Designing a minibinder for a Thermus RES domain-containing protein

The target is a RES domain-containing protein from Thermus, possibly just one domain of it.

Target sequence: MTCWTTWRKGFTSEEGKETALRAYRLVKGTYAQAAFTGRGAALRGGRWNPKGYPAVYASEHLALAVLEWLAYALELPSLEGYVYFRLQVPDDLIAEVEALPVDWRALPHPSSTQDVGRAFLEGKKALALIVPSVLVPEGWNLVLNPRHPAFPEVMVEGPFPLEPDPRLRALWQRTVG

Starting binder, the first template: MTKREQYLEYFESGMKISGLDSADHLEDYLEEQLSPAEERVENDPEYAGITEEDLEELRAIAAALVEEFRAFEAREAQ

Structure prediction before any mutation:
């Protein structure tokens, strides 16, 4: 058994309003109004969604969202003009991965994790699936189903400007390919 | 791994899809990802890590991907 169920229960308070999970979604500001369609995920698939299934990914912390972008960038972006949204998803609309496939960390992503995501997206019992981050193993991301009837119940704040620290920009500019 | 190989892997399986929810966004993002390599080829071809021929190939692949996304959007708009 993974520690997902136990760890997540430790986050939940007895006050229902405070049992929503907070997550962060990073996007380029000029496209912020399309940030929640899940079309990019549908086009290519992701670790937790097969091709053809819209999904919106968000991270437990803004720092993780930034790391996820940096880990997948081939030419480091300046992140100028990037914004983020703060999401709150009611706890009773979140499903957990009961048993992680043994190869869930594989690169490229395996069909096993996509099968887990397919069941979640097709079942529509929950709005979001909490999954571990490959990049930060004790971190988590949310996979939201934009076709779930409760998707409008996601509380969204933002967009807020990202504005990277100048020291981080300097490090990124030293990258040679 | 060469820069060309890194781009091909990215286009095939490594593209981070959060925030790329429209064909216009994808097109802009792919231009942003390729522009530094183009600048290196123009300014310092010996040390660019990628050739002009590689860039032509990558731009064709990127254009095809954007067109696939536009077709996907058109089907959803039905």

All structures and outcomes here are computed predictions, and none has been tested experimentally.

Binder His25 rests against target Tyr31, and binder Gln33 hydrogen-bonds to the backbone of target Leu74 and Glu75. Is His25Glu/Gln33Met a predicted upgrade over the template for binding?

Result: No, it's a sideways move, so the template stays. The binder shifts, with Glu25 still on target Tyr31 and Met33 grazing target Trp69. New packing from the binder's first helix may offset the lost hydrogen bonds.

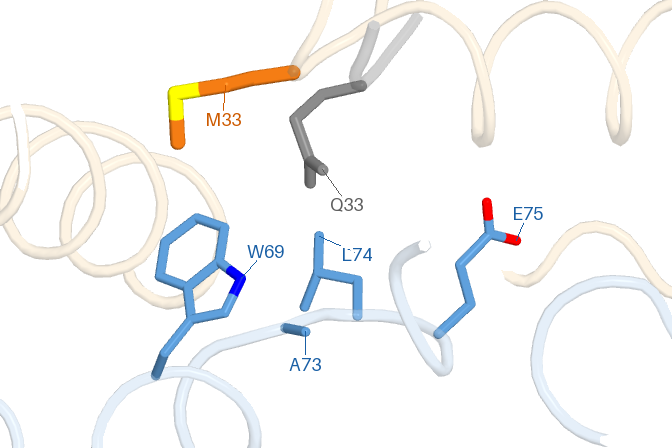
Gln33Met (old side chain gray, new orange) with target Trp69, Leu74 and Glu75 (blue). In every panel, a dashed line is a polar contact in that particular model; the description keeps to bonds found in a majority of the models.

Binder Asp21, Arg40 and Glu76 form salt bridges with target Arg25, Glu75, and both Arg39 and Arg147, respectively. What does Asp21Ile/Arg40Lys/Glu76Arg do to target engagement?

Result: Probably much weaker engagement. No reliable pose emerges, though removing two acidic partners of target arginines is a plausible cause.

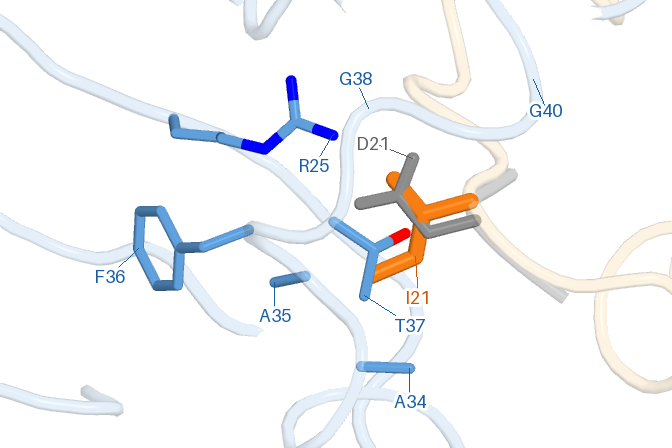
Asp21Ile, overlaid on the template's pose, with target Arg25, Ala34 and Ala35.

Binder Gln6 and His25 contact target Leu74 and Tyr31, respectively, while the binder's loop residue Ser18 skims target Arg25, Leu26, Tyr57 and Trp69. Where does Gln6Glu/Ser18Leu/His25Glu stand relative to the template?

Result: Level in predicted binding, and not adopted. Leu18 reaches target Trp69 and Glu25 keeps target Tyr31, but Glu6 has no lasting contact, so gains and losses may cancel.

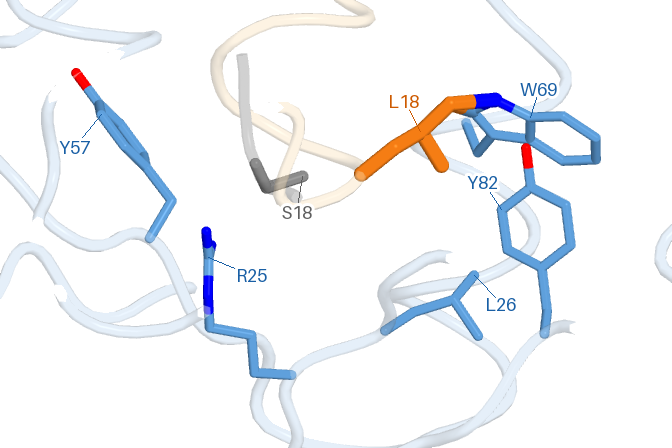
Ser18Leu with target Arg25, Tyr57 and Trp69.

Binder Ser18 thus remains only loosely engaged. Is Ser18Thr alone an upgrade?

Result: Yes, a large predicted upgrade, and it becomes the template. Thr18 nestles against target Ala41 and Tyr57, and its backbone hydrogen-bonds to target Arg25. The added methyl group may fill a small space and steady the loop.

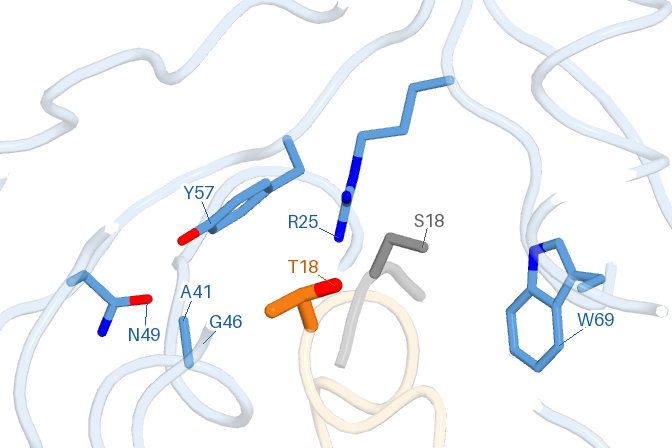
Ser18Thr with target Arg25, Ala41 and Tyr57.

In the binder's first helix, Ser13 grazes target Pro108, Gly14 grazes target Tyr72, and Lys16 lies against target Glu68, Trp69 and Tyr72. How does Ser13Phe/Gly14Leu/Lys16Ile affect engagement?

Result: Probably weaker engagement. In a shifted pose, Phe13 takes over the lysine's partners, Ile16 moves to target Arg25, Ala41 and Tyr57, and Leu14 contacts little. Binder Tyr7 and Tyr10 lose hydrogen bonds, which may outweigh the new packing.

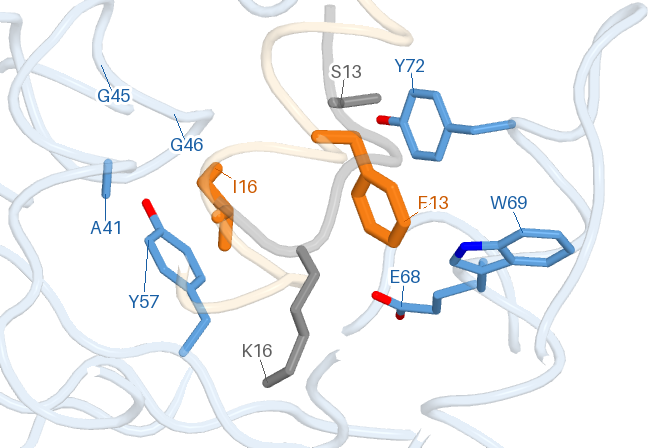
Lys16Ile and Ser13Phe, with the old binder superimposed, near target Tyr57, Trp69 and Tyr72.

Binder Phe11 brushes target Arg44, and binder Ile17, next to that same Lys16, contacts target Gly40 and Arg44. Where does Phe11Ile/Lys16Arg/Ile17Leu stand?

Result: Ahead in predicted binding, making it the template. The binder repositions, and Arg16 fits against target Ala41, Gly46 and Tyr57, with hydrogen bonds to target Arg25 and Gly45. Ile11 and Leu17 make little contact. Arginine's reach may help, but no substitution is tested separately.

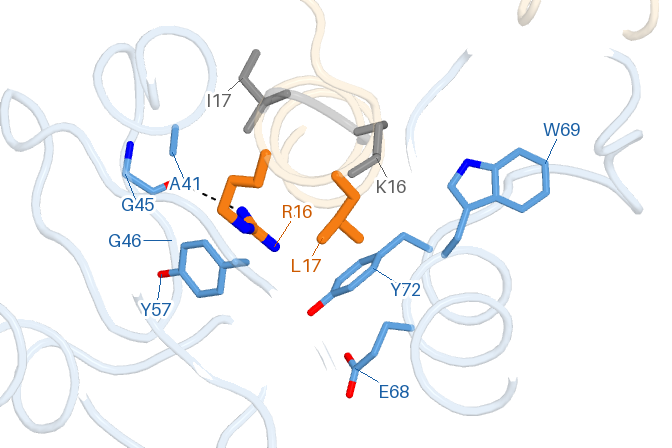
Lys16Arg and Ile17Leu, with the old binder superimposed, near target Gly45, Tyr57 and Trp69.

Binder Glu5 skims target Pro108, while binder Glu12 forms a salt bridge with target Arg44. Is Glu5Leu/Glu12Thr an upgrade?

Result: No, a large predicted downgrade. The pose changes, Leu5 finds no stable partner, and Thr12 scarcely reaches target Arg44. Losing the charge pair is a likely contributor.

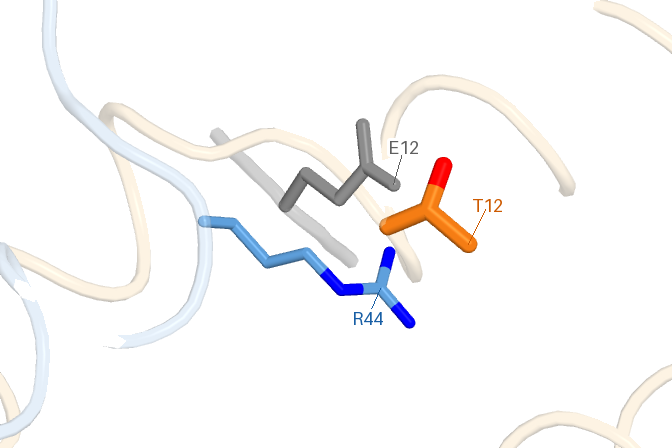
Glu12Thr, with the old binder superimposed, near target Arg44.

Binder Leu17 ends the first helix, lightly touching a target patch that includes Tyr57, Trp69 and Tyr72. What follows for engagement from Leu17Asn?

Result: Probably much weaker engagement. Asn17 meets target Trp69, but binder Met1, Met15 and Arg16 lose contacts. A small polar amide seems a poor replacement for leucine among these aromatic rings.

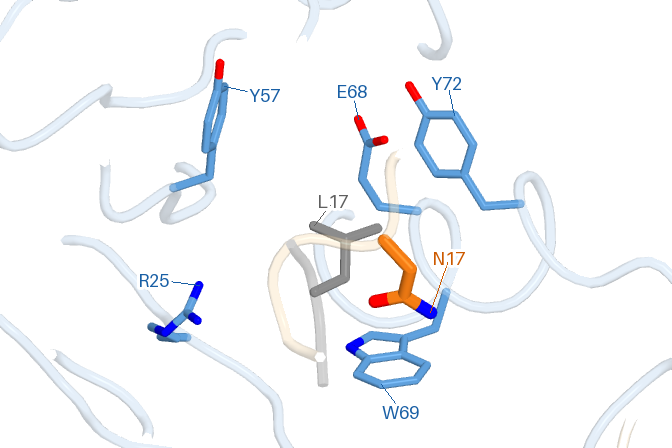
Leu17Asn with target Tyr57, Trp69 and Tyr72.

Binder Glu9, midway along the first helix, leans on target Tyr72. Where does Glu9Arg stand?

Result: Behind the template in predicted binding. Arg9 keeps target Tyr72 and adds Pro108, but binder Met1 loses that proline and binder Arg16 loses its hydrogen bonds to target Arg25 and Gly45. These losses may exceed the local gain.

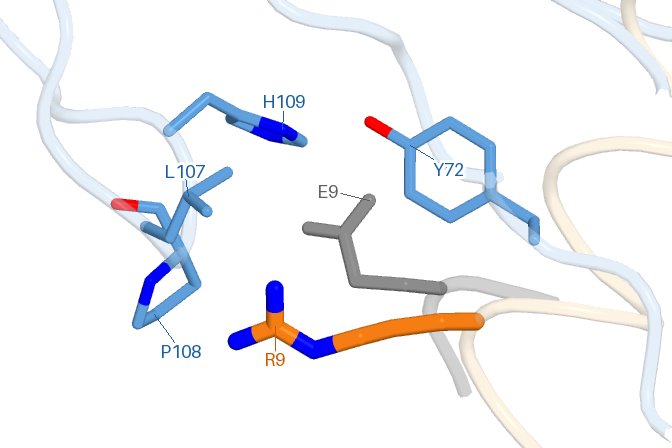
Glu9Arg with target Tyr72 and Pro108.

Binder Glu9 still contacts target Tyr72, and Glu73, in the binder's third helix, grazes target Arg39. Is Glu9Tyr/Glu73Leu an upgrade?

Result: Yes, a predicted upgrade, and both substitutions join the template. Tyr9 settles among target Tyr72, Leu107, Pro108 and His109, hydrogen-bonding to the histidine's backbone and side chain. Leu73 lies along target Arg39. A ring tipped with a hydroxyl seems well suited to position 9, although either substitution could supply the benefit.

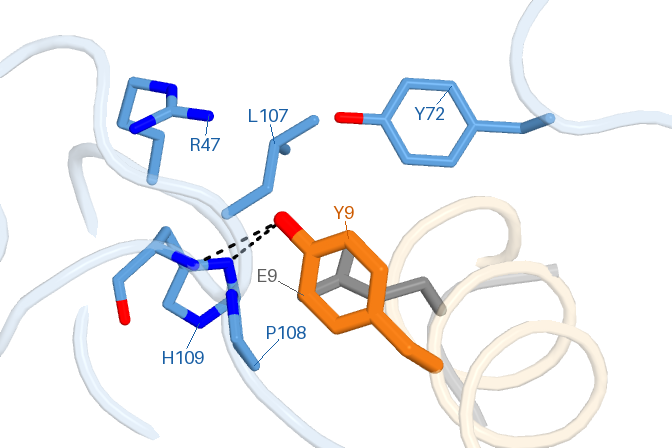
Glu9Tyr with target Tyr72, Leu107, Pro108 and His109.

Binder Leu17 now rests on target Glu68 and Trp69, and binder Phe69, in the third helix, on target Arg39 and Leu43. What does Leu17Lys/Phe69Trp do to engagement?

Result: Probably much weaker engagement. Both new residues keep the same partners, so their contacts don't explain the drop. Binder Arg16 loses its salt bridge to target Glu68, perhaps disturbed by the neighboring positive charge.

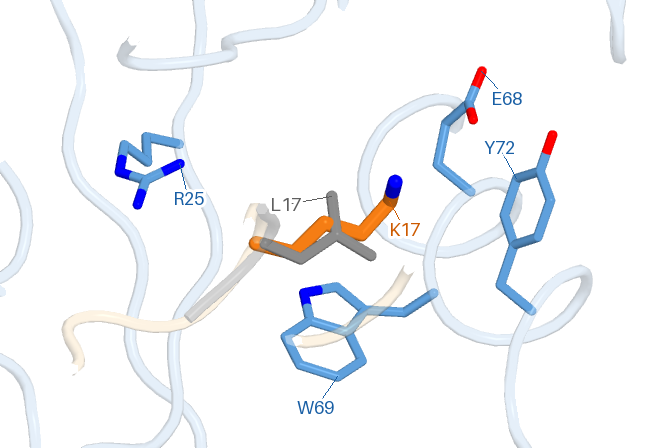
Leu17Lys with target Glu68 and Trp69.

Binder Ser13 touches target Tyr72, and Glu32, in the binder's second helix, hydrogen-bonds to target Tyr82. Where does Ser13His/Glu32Tyr stand?

Result: Behind in predicted binding. His13 hydrogen-bonds to the backbone of target Arg44 and Gly45, while Tyr32 contacts target Lys28, Trp69, Ser78 and Tyr82. These richer contacts leave the decline unexplained.

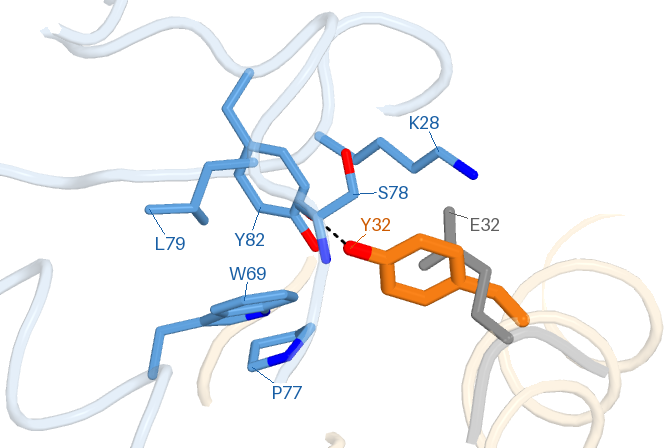
Glu32Tyr with target Lys28, Trp69, Ser78 and Tyr82.

Binder Met15, in the first helix, lies across target Gly40, Leu43 and Arg44. Is Met15Glu an upgrade?

Result: No, a large predicted downgrade. The binder shifts, Glu15 hydrogen-bonds to target Tyr72 and His109 instead, and binder Tyr9 loses packing. Despite the nearby arginine, the original patch apparently prefers a nonpolar side chain.

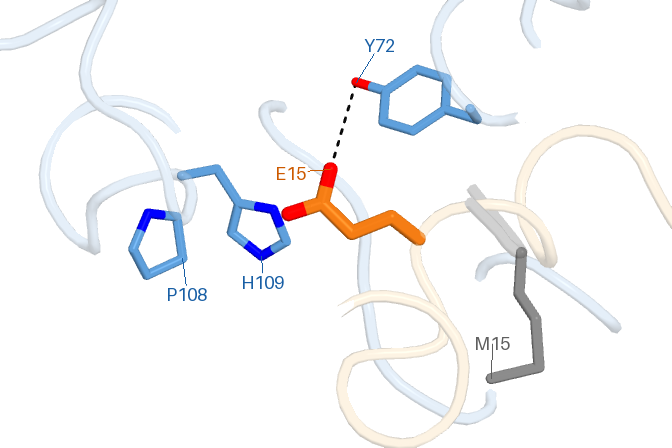
Met15Glu, with the old binder superimposed, near target Tyr72 and His109.

Binder Glu12, Arg16 and Arg40 form salt bridges with target Arg44, Glu68 and Glu75, respectively. How does Glu12Arg/Arg16Asp/Arg40Asp affect engagement?

Result: Probably much weaker engagement. The bridges vanish and the pose moves. Arg12 reaches target Arg44 only through a backbone hydrogen bond, Asp16 touches target Tyr72, and Asp40 has no regular partner. Each reversal would bring like charges together, a likely source of repulsion.

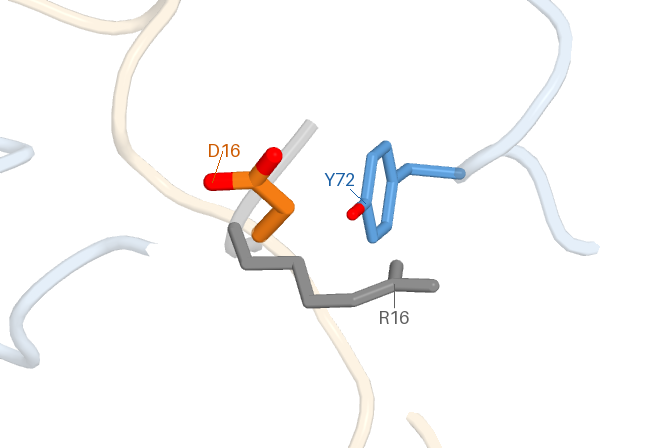
Arg16Asp, with the old binder superimposed, near target Tyr72.

Binder Glu32 still hydrogen-bonds to target Tyr82. Where does Glu32Asp stand?

Result: Ahead in predicted binding, and it becomes the template. Asp32 trades that hydrogen bond for a salt bridge with target Lys28. The shorter side chain probably positions its charge better.

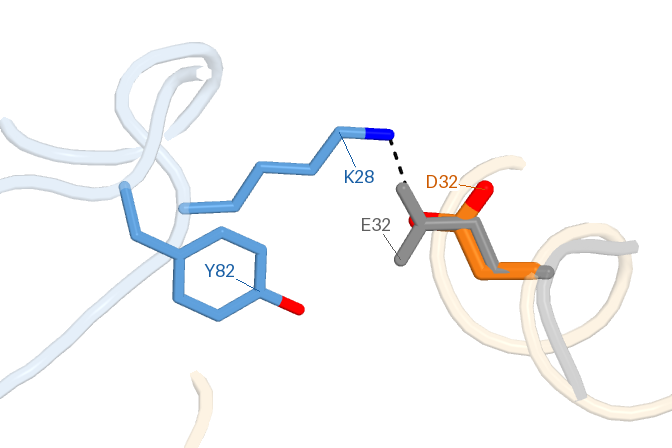
Glu32Asp with target Lys28 and Tyr82.

Binder Leu17 remains against target Glu68 and Trp69. Is Leu17Pro an upgrade?

Result: No, a large predicted downgrade. Pro17 contacts target Gly40 instead, and binder Tyr9 loses its hydrogen bonds to target His109. Proline lacks leucine's reach and a backbone amide hydrogen, so it may distort the end of the helix.

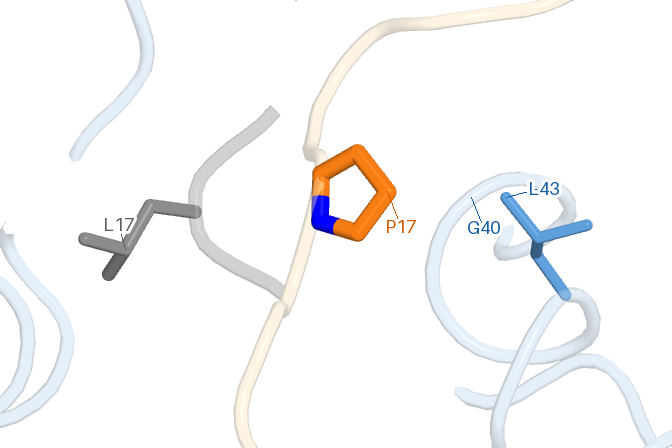
Leu17Pro, with the old binder superimposed, near target Gly40 and Leu43.

The best design carries Glu9Tyr/Phe11Ile/Lys16Arg/Ile17Leu/Ser18Thr/Glu32Asp/Glu73Leu. Its interface is confidently modelled, and its predicted binding is far better than that of the starting binder.

Final sequence: MTKREQYLYYIESGMRLTGLDSADHLEDYLEDQLSPAEERVENDPEYAGITEEDLEELRAIAAALVEEFRAFLAREAQ

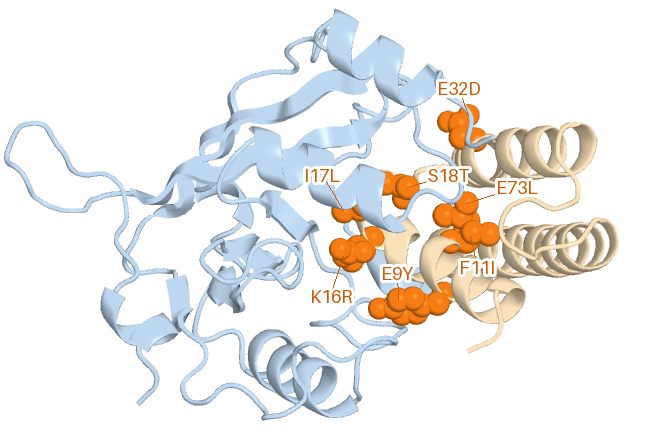
The final complex, with the target pale blue, the binder pale orange and the substituted side chains as orange spheres.

The predictions favor an interface built around the binder's first helix and the loop after it. The favored residues are tyrosine at position 9 for target Tyr72 and the Leu107 to His109 loop, nonpolar methionine at 15 for target Gly40 and Leu43, and leucine at 17 for target Trp69. Arginine at 16 spans target Tyr57 and Glu68, and compact threonine at 18 offers its backbone to target Arg25.

Around this core, the predictions favor complementary charges: binder Glu12 for target Arg44, binder Asp32 for target Lys28, binder Arg40 for target Glu75, and binder Asp21 and Glu76 for target Arg39. Nonpolar residues in the binder's third helix cover target Arg39 and Leu43. The predictions disfavor removing or reversing those paired charges, placing an acid at binder position 15, or putting a polar residue or proline at 17. Bulkier side chains that add contacts do not reliably improve predicted binding, particularly when they displace interactions elsewhere.